# Fitting a nanobody to a surface of helices and a tail

How do you grip a surface where charges, polar groups and greasy side chains sit side by side? Covering the greasy parts tends to pay, but stripping water from a polar group costs energy unless you offer it a new partner. We meet that problem on the helices and C-terminal tail of a putative bacterial pterin-4-alpha-carbinolamine dehydratase.

Here is our target: MNPLSQETCTPCRRGAVGLTPAEVAALLPQLPRWDHIEIEGIPQLQRRFPFKTYLQGLKFVHQVAHLAEENHHHPVLVLEWAQVTVRWWTHTLGGLHRNDFILAARCDDLYREFLRPHFV

And here is the starting nanobody: QVKLEESGGGSVQTGGSLRLTCAASGRTFSIFAVGWFRQAPGKEREFVSGIIWIDGSTGYADSVKGRFTISRDNAKNTVDLQMNSLKPEDTAIYYCAALVYIHRMSDESKYKYWGQGTQVTVSS

Folding the sequences together gives this model.
């Protein structure tokens, strides 16, 4: 289990400072399946999650949505046939916060449950 | 938060039938799956059946397969357990429970919300 996924998100209060490049570089190795990308000048974490069907992807979107609501921090979610794309970033900072890394790691944990051989 | 209320318990003779209903209220969008568990006197609570809220996929414990049927009505936010061909060993308190995050349905430790339980008694 990724130690990041065991951490508790902290509120991103007014005046919070985003992660430095050194801090990002230290955290990225803990998310090997996530891409560190930039969209319109804003750094983000992105991962694409494959699924066999659209409805399996919808169930994953549902799970990530609840994770986001519980942590008061919301990703971009793109549901496509056989794939879900998740992007994490902190809007008020225009960049990355430790919460983005925590929630990315928790998405990985959720996906691992979808891969287990269960009656799902 | 989600609230669950069971109904439909009671007494029947061996071979009889009962239908249990679990009514969900509150933030029902958060429900991934609903499970039925039962606890007989002096025994540990065990999984009976479960249903995934979104797509209606179902699962059953081996001891009830072919006799029990789980179904859902998303418009009413209810899950029913139709129990046929009841046996004395089905006597227990039956609980419905809600799973918010995906896990194996039979793992009771992962269910966040629980009903108060309803008694089912099957006499010889």
């Amino acid at each position: 289990m990724n130690p990041l996924s065991q951490e508790t998100c902290t509120p991103c209060r007014r005046g919070a400072v985003g992660l430095t490049p050194a801090e990002v570089a230290a955290l990225l190795p803990q998310l090997p399946r996530w891409d560190h990308i930039e969209i319109e000048g804003i750094p983000q974490l992105q991962r694409r999650f494959p699924f066999k069907t659209y409805l399996q992807g919808l169930k994953f979107v549902h799970q990530v949505a609840h994770l986001a609501e519980e942590n008061h921090h919301h990703p971009v979610l793109v549901l496509e046939w056989a794939q879900v794309t998740v992007r994490w970033w902190t809007h008020t900072l225009g960049g990355l916060h430790r919460n983005d890394f925590i929630l990315a790691a928790r998405c990985d944990d959720l996906y691992r449950e979808f891969l287990r051989p269960h009656f799902v | 938060q989600v609230k669950l209320e069971e109904s439909g318990g009671g007494s029947v003779q061996t071979g009889g039938s009962l239908r249990l209903t679990c009514a969900a209220s509150g933030r029902t969008f958060s429900i991934f799956a609903v499970g039925w568990f039962r606890q007989a006197p002096g025994k540990e609570r065990e999984f009976v059946s479960g249903i995934i809220w979104i797509d209606g996929s179902t699962g059953y414990a081996d001891s009830v397969k072919g006799r029990f049927t789980i179904s859902r009505d998303n418009a009413k936010n209810t899950v029913d357990l139709q129990m046929n061909s009841l046996k004395p060993e089905d006597t227990a308190i039956y609980y419905c429970a809600a799973l918010v995050y995906i896990h194996r349905m039979s793992d009771e430790s992962k269910y966040k919300y629980w009903g108060q339980g309803t008694q089912v008694t099957v006499s010889s």

Every structure and outcome here is computed, and none is measured. Residues are numbered sequentially along each chain, without an antibody scheme. Each candidate carries edits to the best nanobody so far, which we call the template.

## 1. I54S and V100P

In the binder, Ile54 of CDR2 lies against target Lys59 and His62, while the backbone of Val100 in CDR3 hydrogen-bonds to target Gln63. We evaluate serine and proline there, and the predicted effect is strongly unfavorable. No reliable bound arrangement emerges. Lost packing or proline's backbone restrictions could be responsible.

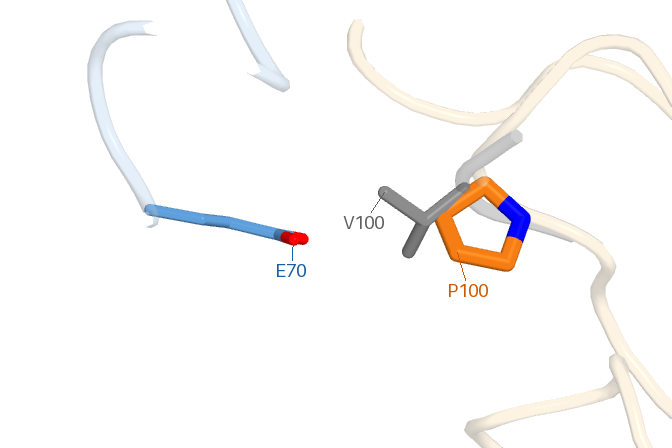
V100P near target Glu70, with the old side chain gray, the new one orange and the target blue. Throughout, dashed lines are the polar contacts of just the one model drawn; the text follows the consensus of the predictions, so the two can differ.

## 2. S30R and R104A

The binder's Ser30, in CDR1, touches target His66, and its Arg104, in CDR3, touches target His118. The predicted interface after these edits is far worse than the template's. The nanobody cannot be placed with confidence, so contacts offer no explanation.

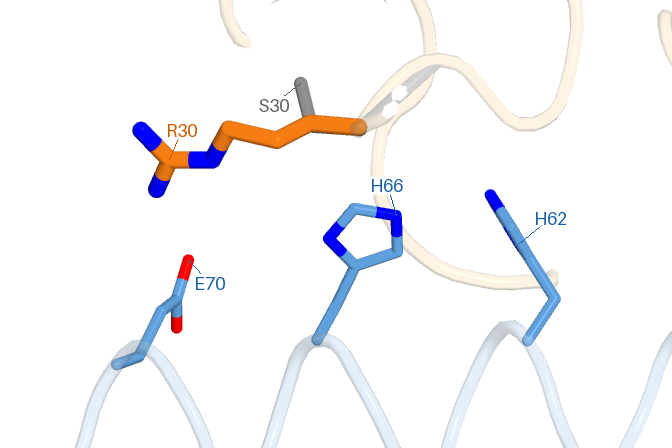
S30R laid onto the earlier design's pose, beside target His62, His66 and Glu70.

## 3. R104E and M105Q

Binder Arg104 and Met105 rest on the target's tail, at His118 and Phe119 respectively. Looking at this pair of edits, the computed verdict is neutral, and we keep the template. Gln105 still covers Phe119, while Glu104 only grazes His118. The arginine's positive charge appears dispensable.

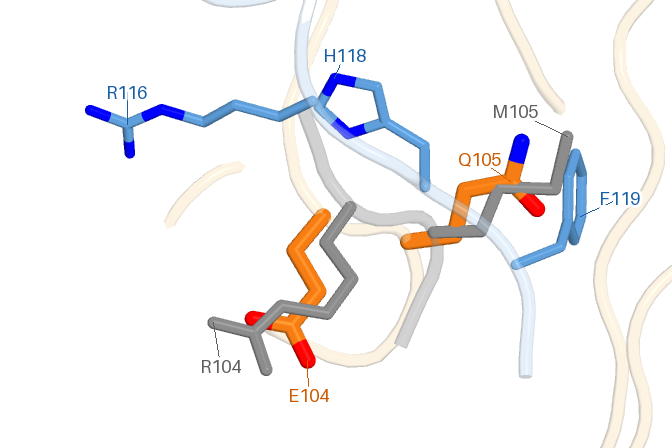
R104E and M105Q beside target Arg116, His118 and Phe119.

## 4. Y101N and R104E

Now the same edit beside target His118 accompanies one at binder Tyr101, which lies against target His66, Leu67, Glu70 and Leu110 and hydrogen-bonds to Glu70. Modelled with the target, this candidate seems a far weaker binder, with no dependable pose. Since R104E is tolerated in candidate 3, suspicion falls on losing the tyrosine.

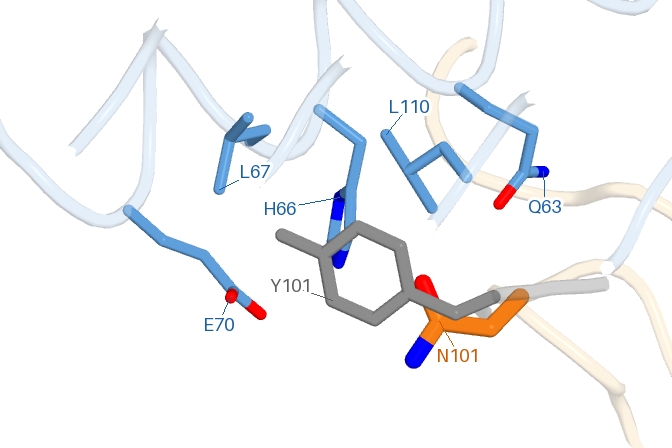
Y101N among target Gln63, His66, Leu67, Glu70 and Leu110.

## 5. Y101F

This edit removes only the hydroxyl that bonds to target Glu70. If it goes ahead, we expect the template to remain the better binder. Phe101 still touches target His66, Leu67 and Glu70, but loses the hydrogen bond and the Leu110 contact. The hydroxyl apparently contributes alongside the ring.

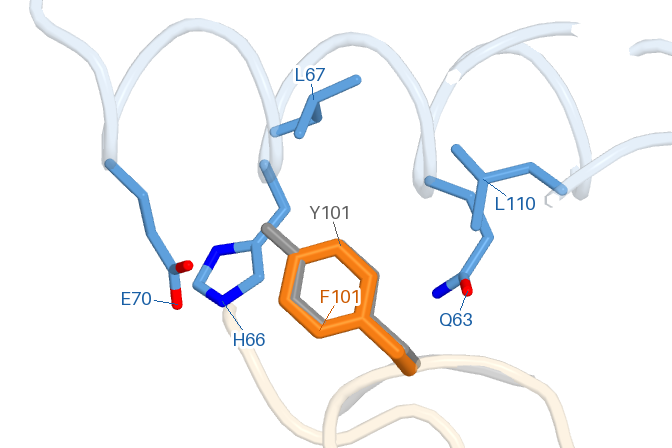
Y101F with target His66, Leu67, Glu70 and Leu110.

## 6. R104L

Here leucine replaces the arginine that leans on target His118. The predicted effect on binding is favorable, and this candidate becomes the template. Leu104 keeps that contact, and binder Met105 now touches His118 and forms a backbone-to-backbone hydrogen bond with it. Binder Ile52 shifts from target Val120 to Phe119. A compact, uncharged side chain may let the tail settle against CDR3.

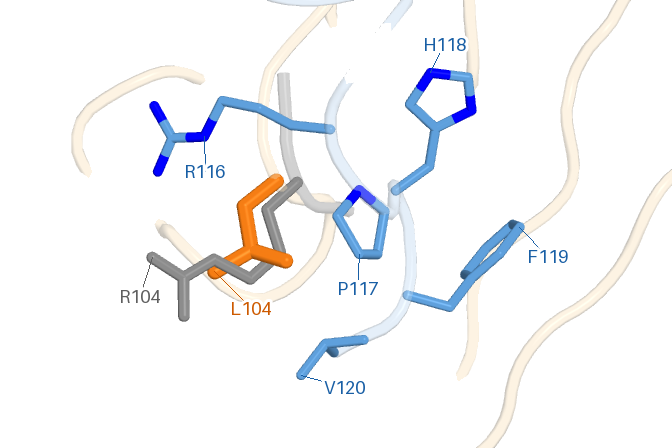
R104L beside the target's tail, from Arg116 to Val120.

## 7. F29L and S30G

In CDR1, Phe29 lies against target His62 and bonds to it through the backbone, while Ser30 touches target His66. With both edited, the modelled interface is much worse than the template's. Leu29 loses the packing and its backbone bond moves to His66, which Gly30 hardly reaches. Binder Phe32 and Ile54 also lose contacts, suggesting a disturbance beyond the edited pair.

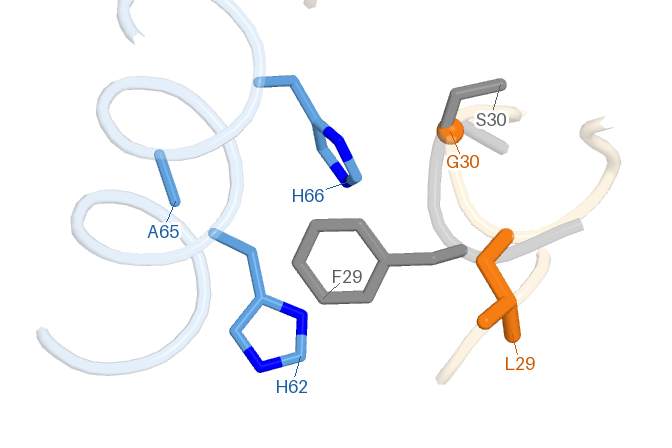
F29L and S30G beside target His62, Ala65 and His66.

## 8. F29L

Now take F29L alone, replacing the ring against target His62. The predicted verdict is unfavorable, though less so than with S30G added. Leu29 keeps the backbone bond to His62 but no longer packs there. A flat aromatic face probably suits the histidine better than a branched chain does.

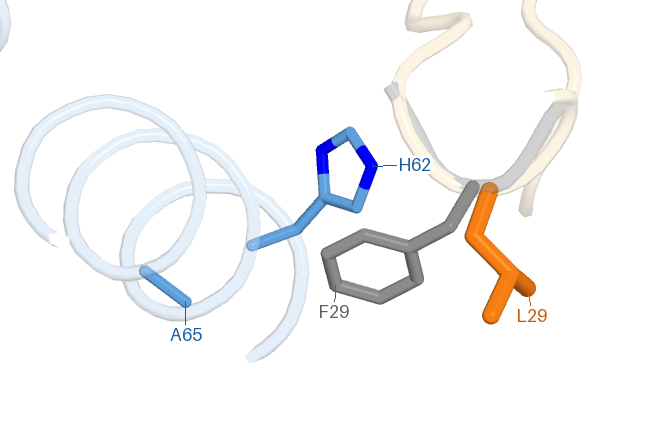
F29L with target His62 and Ala65.

## 9. F29Y

This edit adds a hydroxyl to the ring beside target His62. In the modelled complex, the candidate appears to bind far more weakly. The backbone bond survives, but neither Tyr29 nor binder Ile54 packs against His62. The site may have no room or partner for the hydroxyl.

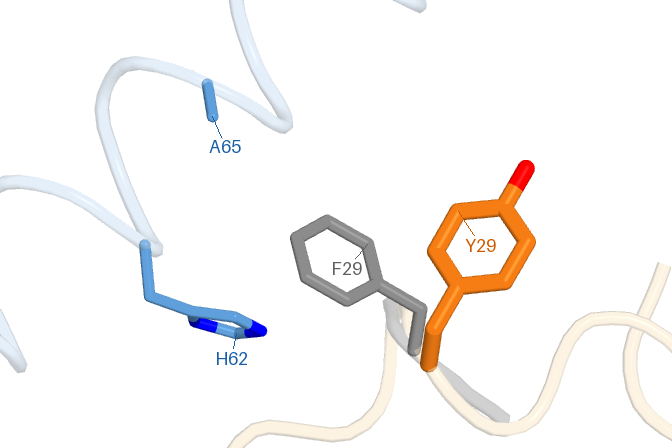
F29Y with target His62 and Ala65.

## 10. I102D

Binder Ile102 sits among target Gln63, Glu113, Phe114 and His118, its backbone bonded to Gln63. Put aspartate there, and the template is predicted to be by far the better binder. Asp102 gains a hydrogen bond to His118 but loses Glu113 and Phe114. Burying a negative charge near a glutamate probably costs more than that bond repays.

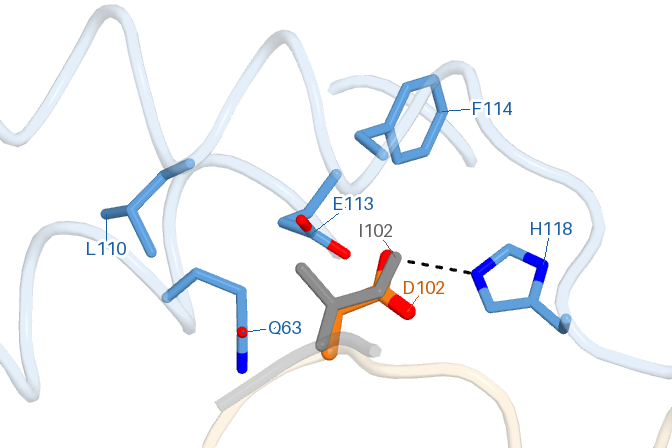
I102D among target Gln63, Glu113, Phe114 and His118.

## 11. S57T and I102V

Ser57, in CDR2, only brushes target Phe119, while Ile102 bridges the target's helices and tail. We evaluate threonine and valine, and the prediction is strongly unfavorable. Both keep their predecessors' contacts, so the local picture explains little. Elsewhere, binder Phe32 loses target Lys59 and Gln63, and binder Ile54 loses target His62.

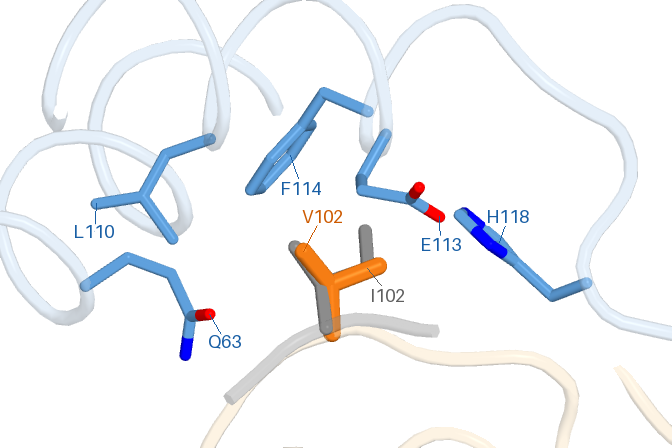
I102V among target Gln63, Glu113, Phe114 and His118.

## 12. I102L and L104H

We move the branch point of binder Ile102, which touches target Gln63, and replace Leu104 beside target His118. The computed interface is likely worse than the template's. His104 still meets His118, while Leu102 keeps its backbone bond to Gln63 but stops packing there. Side-chain shape may matter, although neither edit is isolated.

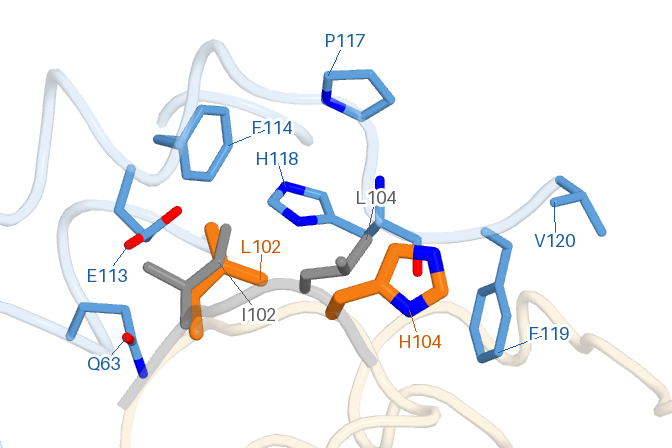
I102L and L104H with target Gln63, Phe114, His118 and Phe119.

## 13. S30G and I52E

Binder Ser30 touches target His66, and Ile52, in CDR2, rests on target Phe119. For these edits the predicted binding verdict is favorable, and both enter the template. Glu52 forms a salt bridge with target Lys59 and a hydrogen bond to target His118, while Gly30 makes little contact. Binder Ser106 also reaches target Val120. Linking helix to tail through the glutamate is a plausible reason, but we never see that edit alone.

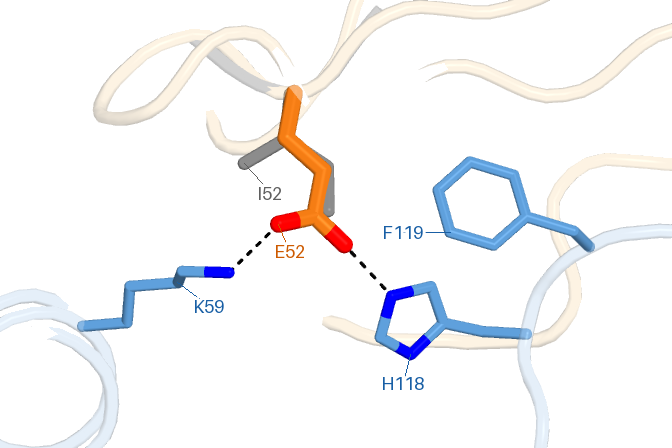
I52E with target Lys59, His118 and Phe119.

## 14. K112N

In this template, Lys112 of CDR3 scarcely reaches target Glu70. Modelled with asparagine there, the candidate seems no different as a binder, so the template stays. Asn112 has no steady partner, and binder Ser106 loses target Val120. Both contacts are probably peripheral.

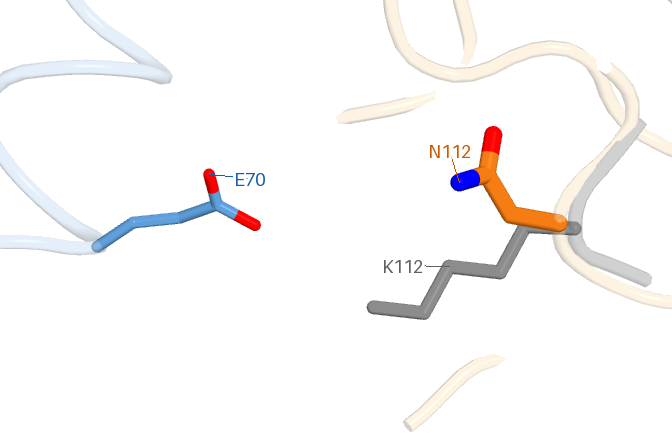
K112N near target Glu70.

## 15. I102Q and L104T

Binder Ile102 touches target Gln63, Glu113, Phe114 and His118, and Leu104 touches target His118 and Phe119. Make both polar, and we expect the template to bind far better. Thr104 keeps its contacts. The Gln102 side chain hydrogen-bonds to Gln63 and His118 but stops packing against Gln63 and Glu113, and binder Val100 loses its backbone bond. New polar bonds again seem a poor trade for a nonpolar fit.

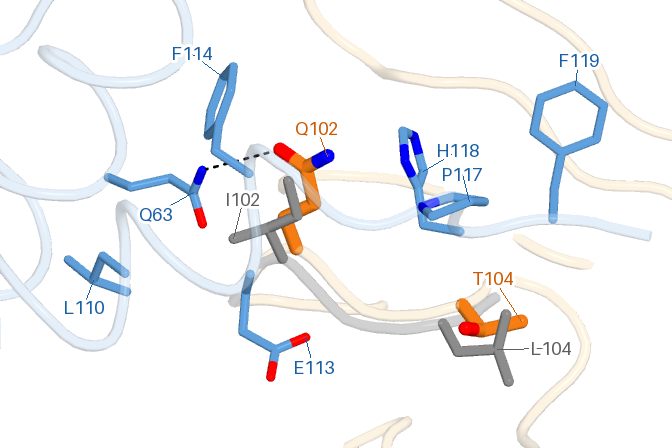
I102Q and L104T with target Gln63, Glu113, Phe114, His118 and Phe119.

## 16. I102L and S106K

Here leucine replaces Ile102 beside target Gln63, and lysine replaces Ser106, which touches target Val120. The computed call is unfavorable. Lys106 retains its contact, while Leu102 again stops packing against Gln63. The same loss in two different pairings points toward the leucine, without proving it.

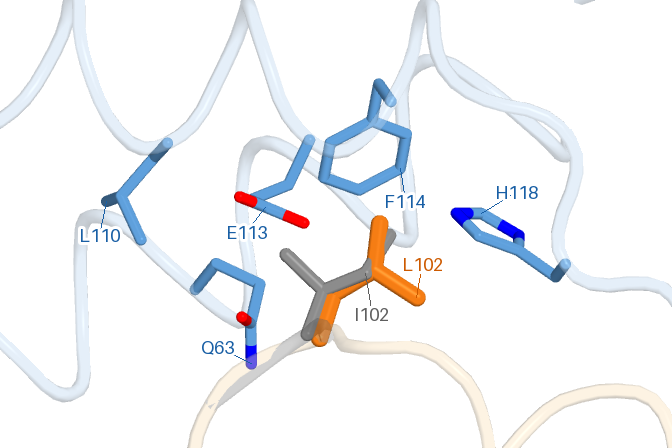
I102L among target Gln63, Glu113, Phe114 and His118.

## 17. S57E and V100S

Binder Ser57 skims target Lys59 and Phe119, while Val100 touches target His66 and bonds through its backbone to target Gln63. The predicted interface is better than the template's, and we carry both edits forward. Glu57 now lies against Phe119. Ser100 keeps the backbone bond but releases His66, which gains a hydrogen bond from binder Arg27. Longer reach in CDR2, more room around His66, or both may help.

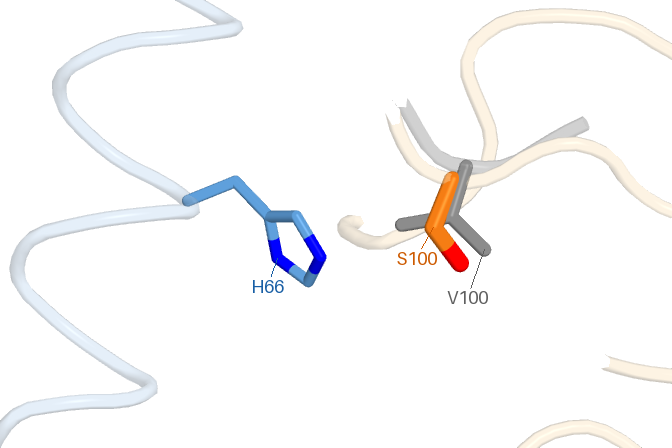
V100S beside target His66.

## 18. E57W and I102T

Binder Glu57 rests on target Phe119, and Ile102 spans target Gln63, Glu113, Phe114 and His118. With tryptophan and threonine, the predicted verdict is strongly unfavorable. Trp57 hardly meets the tail, Thr102 loses His118, and the hydrogen bonds from binder Arg27 and Ser100 disappear. Added bulk, added polarity or both may unsettle the loops.

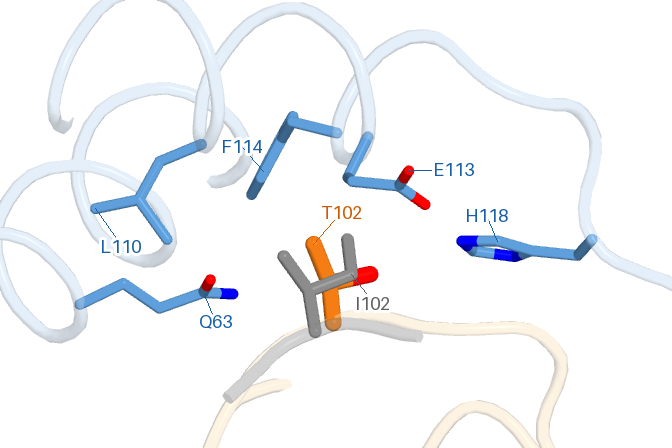
I102T among target Gln63, Glu113, Phe114 and His118.

## What this target wants

The best design is candidate 17, which carries S30G, I52E, S57E, V100S and R104L. It is predicted to bind far better than the start, with a confidently modelled interface.

Here is its sequence: QVKLEESGGGSVQTGGSLRLTCAASGRTFGIFAVGWFRQAPGKEREFVSGIEWIDGETGYADSVKGRFTISRDNAKNTVDLQMNSLKPEDTAIYYCAALSYIHLMSDESKYKYWGQGTQVTVSS

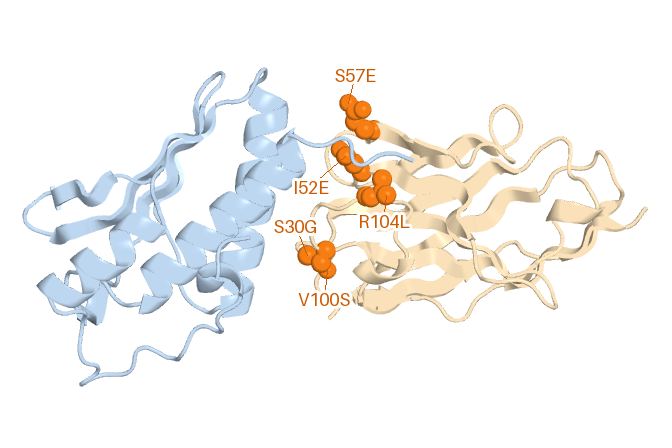
The final complex, with the target pale blue, the binder pale orange and side chains that differ from the start as orange spheres.

Along the helices, the predictions favor keeping the binder's Phe29 against target His62, its Tyr101 across target His66 and Leu67 with a bond to Glu70, and its Ile102 between target Gln63 and Phe114. Backbone bonds from binder positions 100 and 102 hold Gln63.

At the tail, they favor leucine at binder position 104, with its neighbor's backbone bonded to target His118. They also favor glutamate at binder position 52, linking target Lys59 and His118, and at 57, against target Phe119. Each glutamate arrives with a smaller residue elsewhere, binder Gly30 or Ser100, so the credit stays with the pairs.

The predictions disfavor leucine or tyrosine at binder position 29, losing the hydroxyl at 101, and every candidate that replaces Ile102. At these positions, even a conservative edit deserves caution, and an extra hydrogen bond is not expected to make up for lost packing.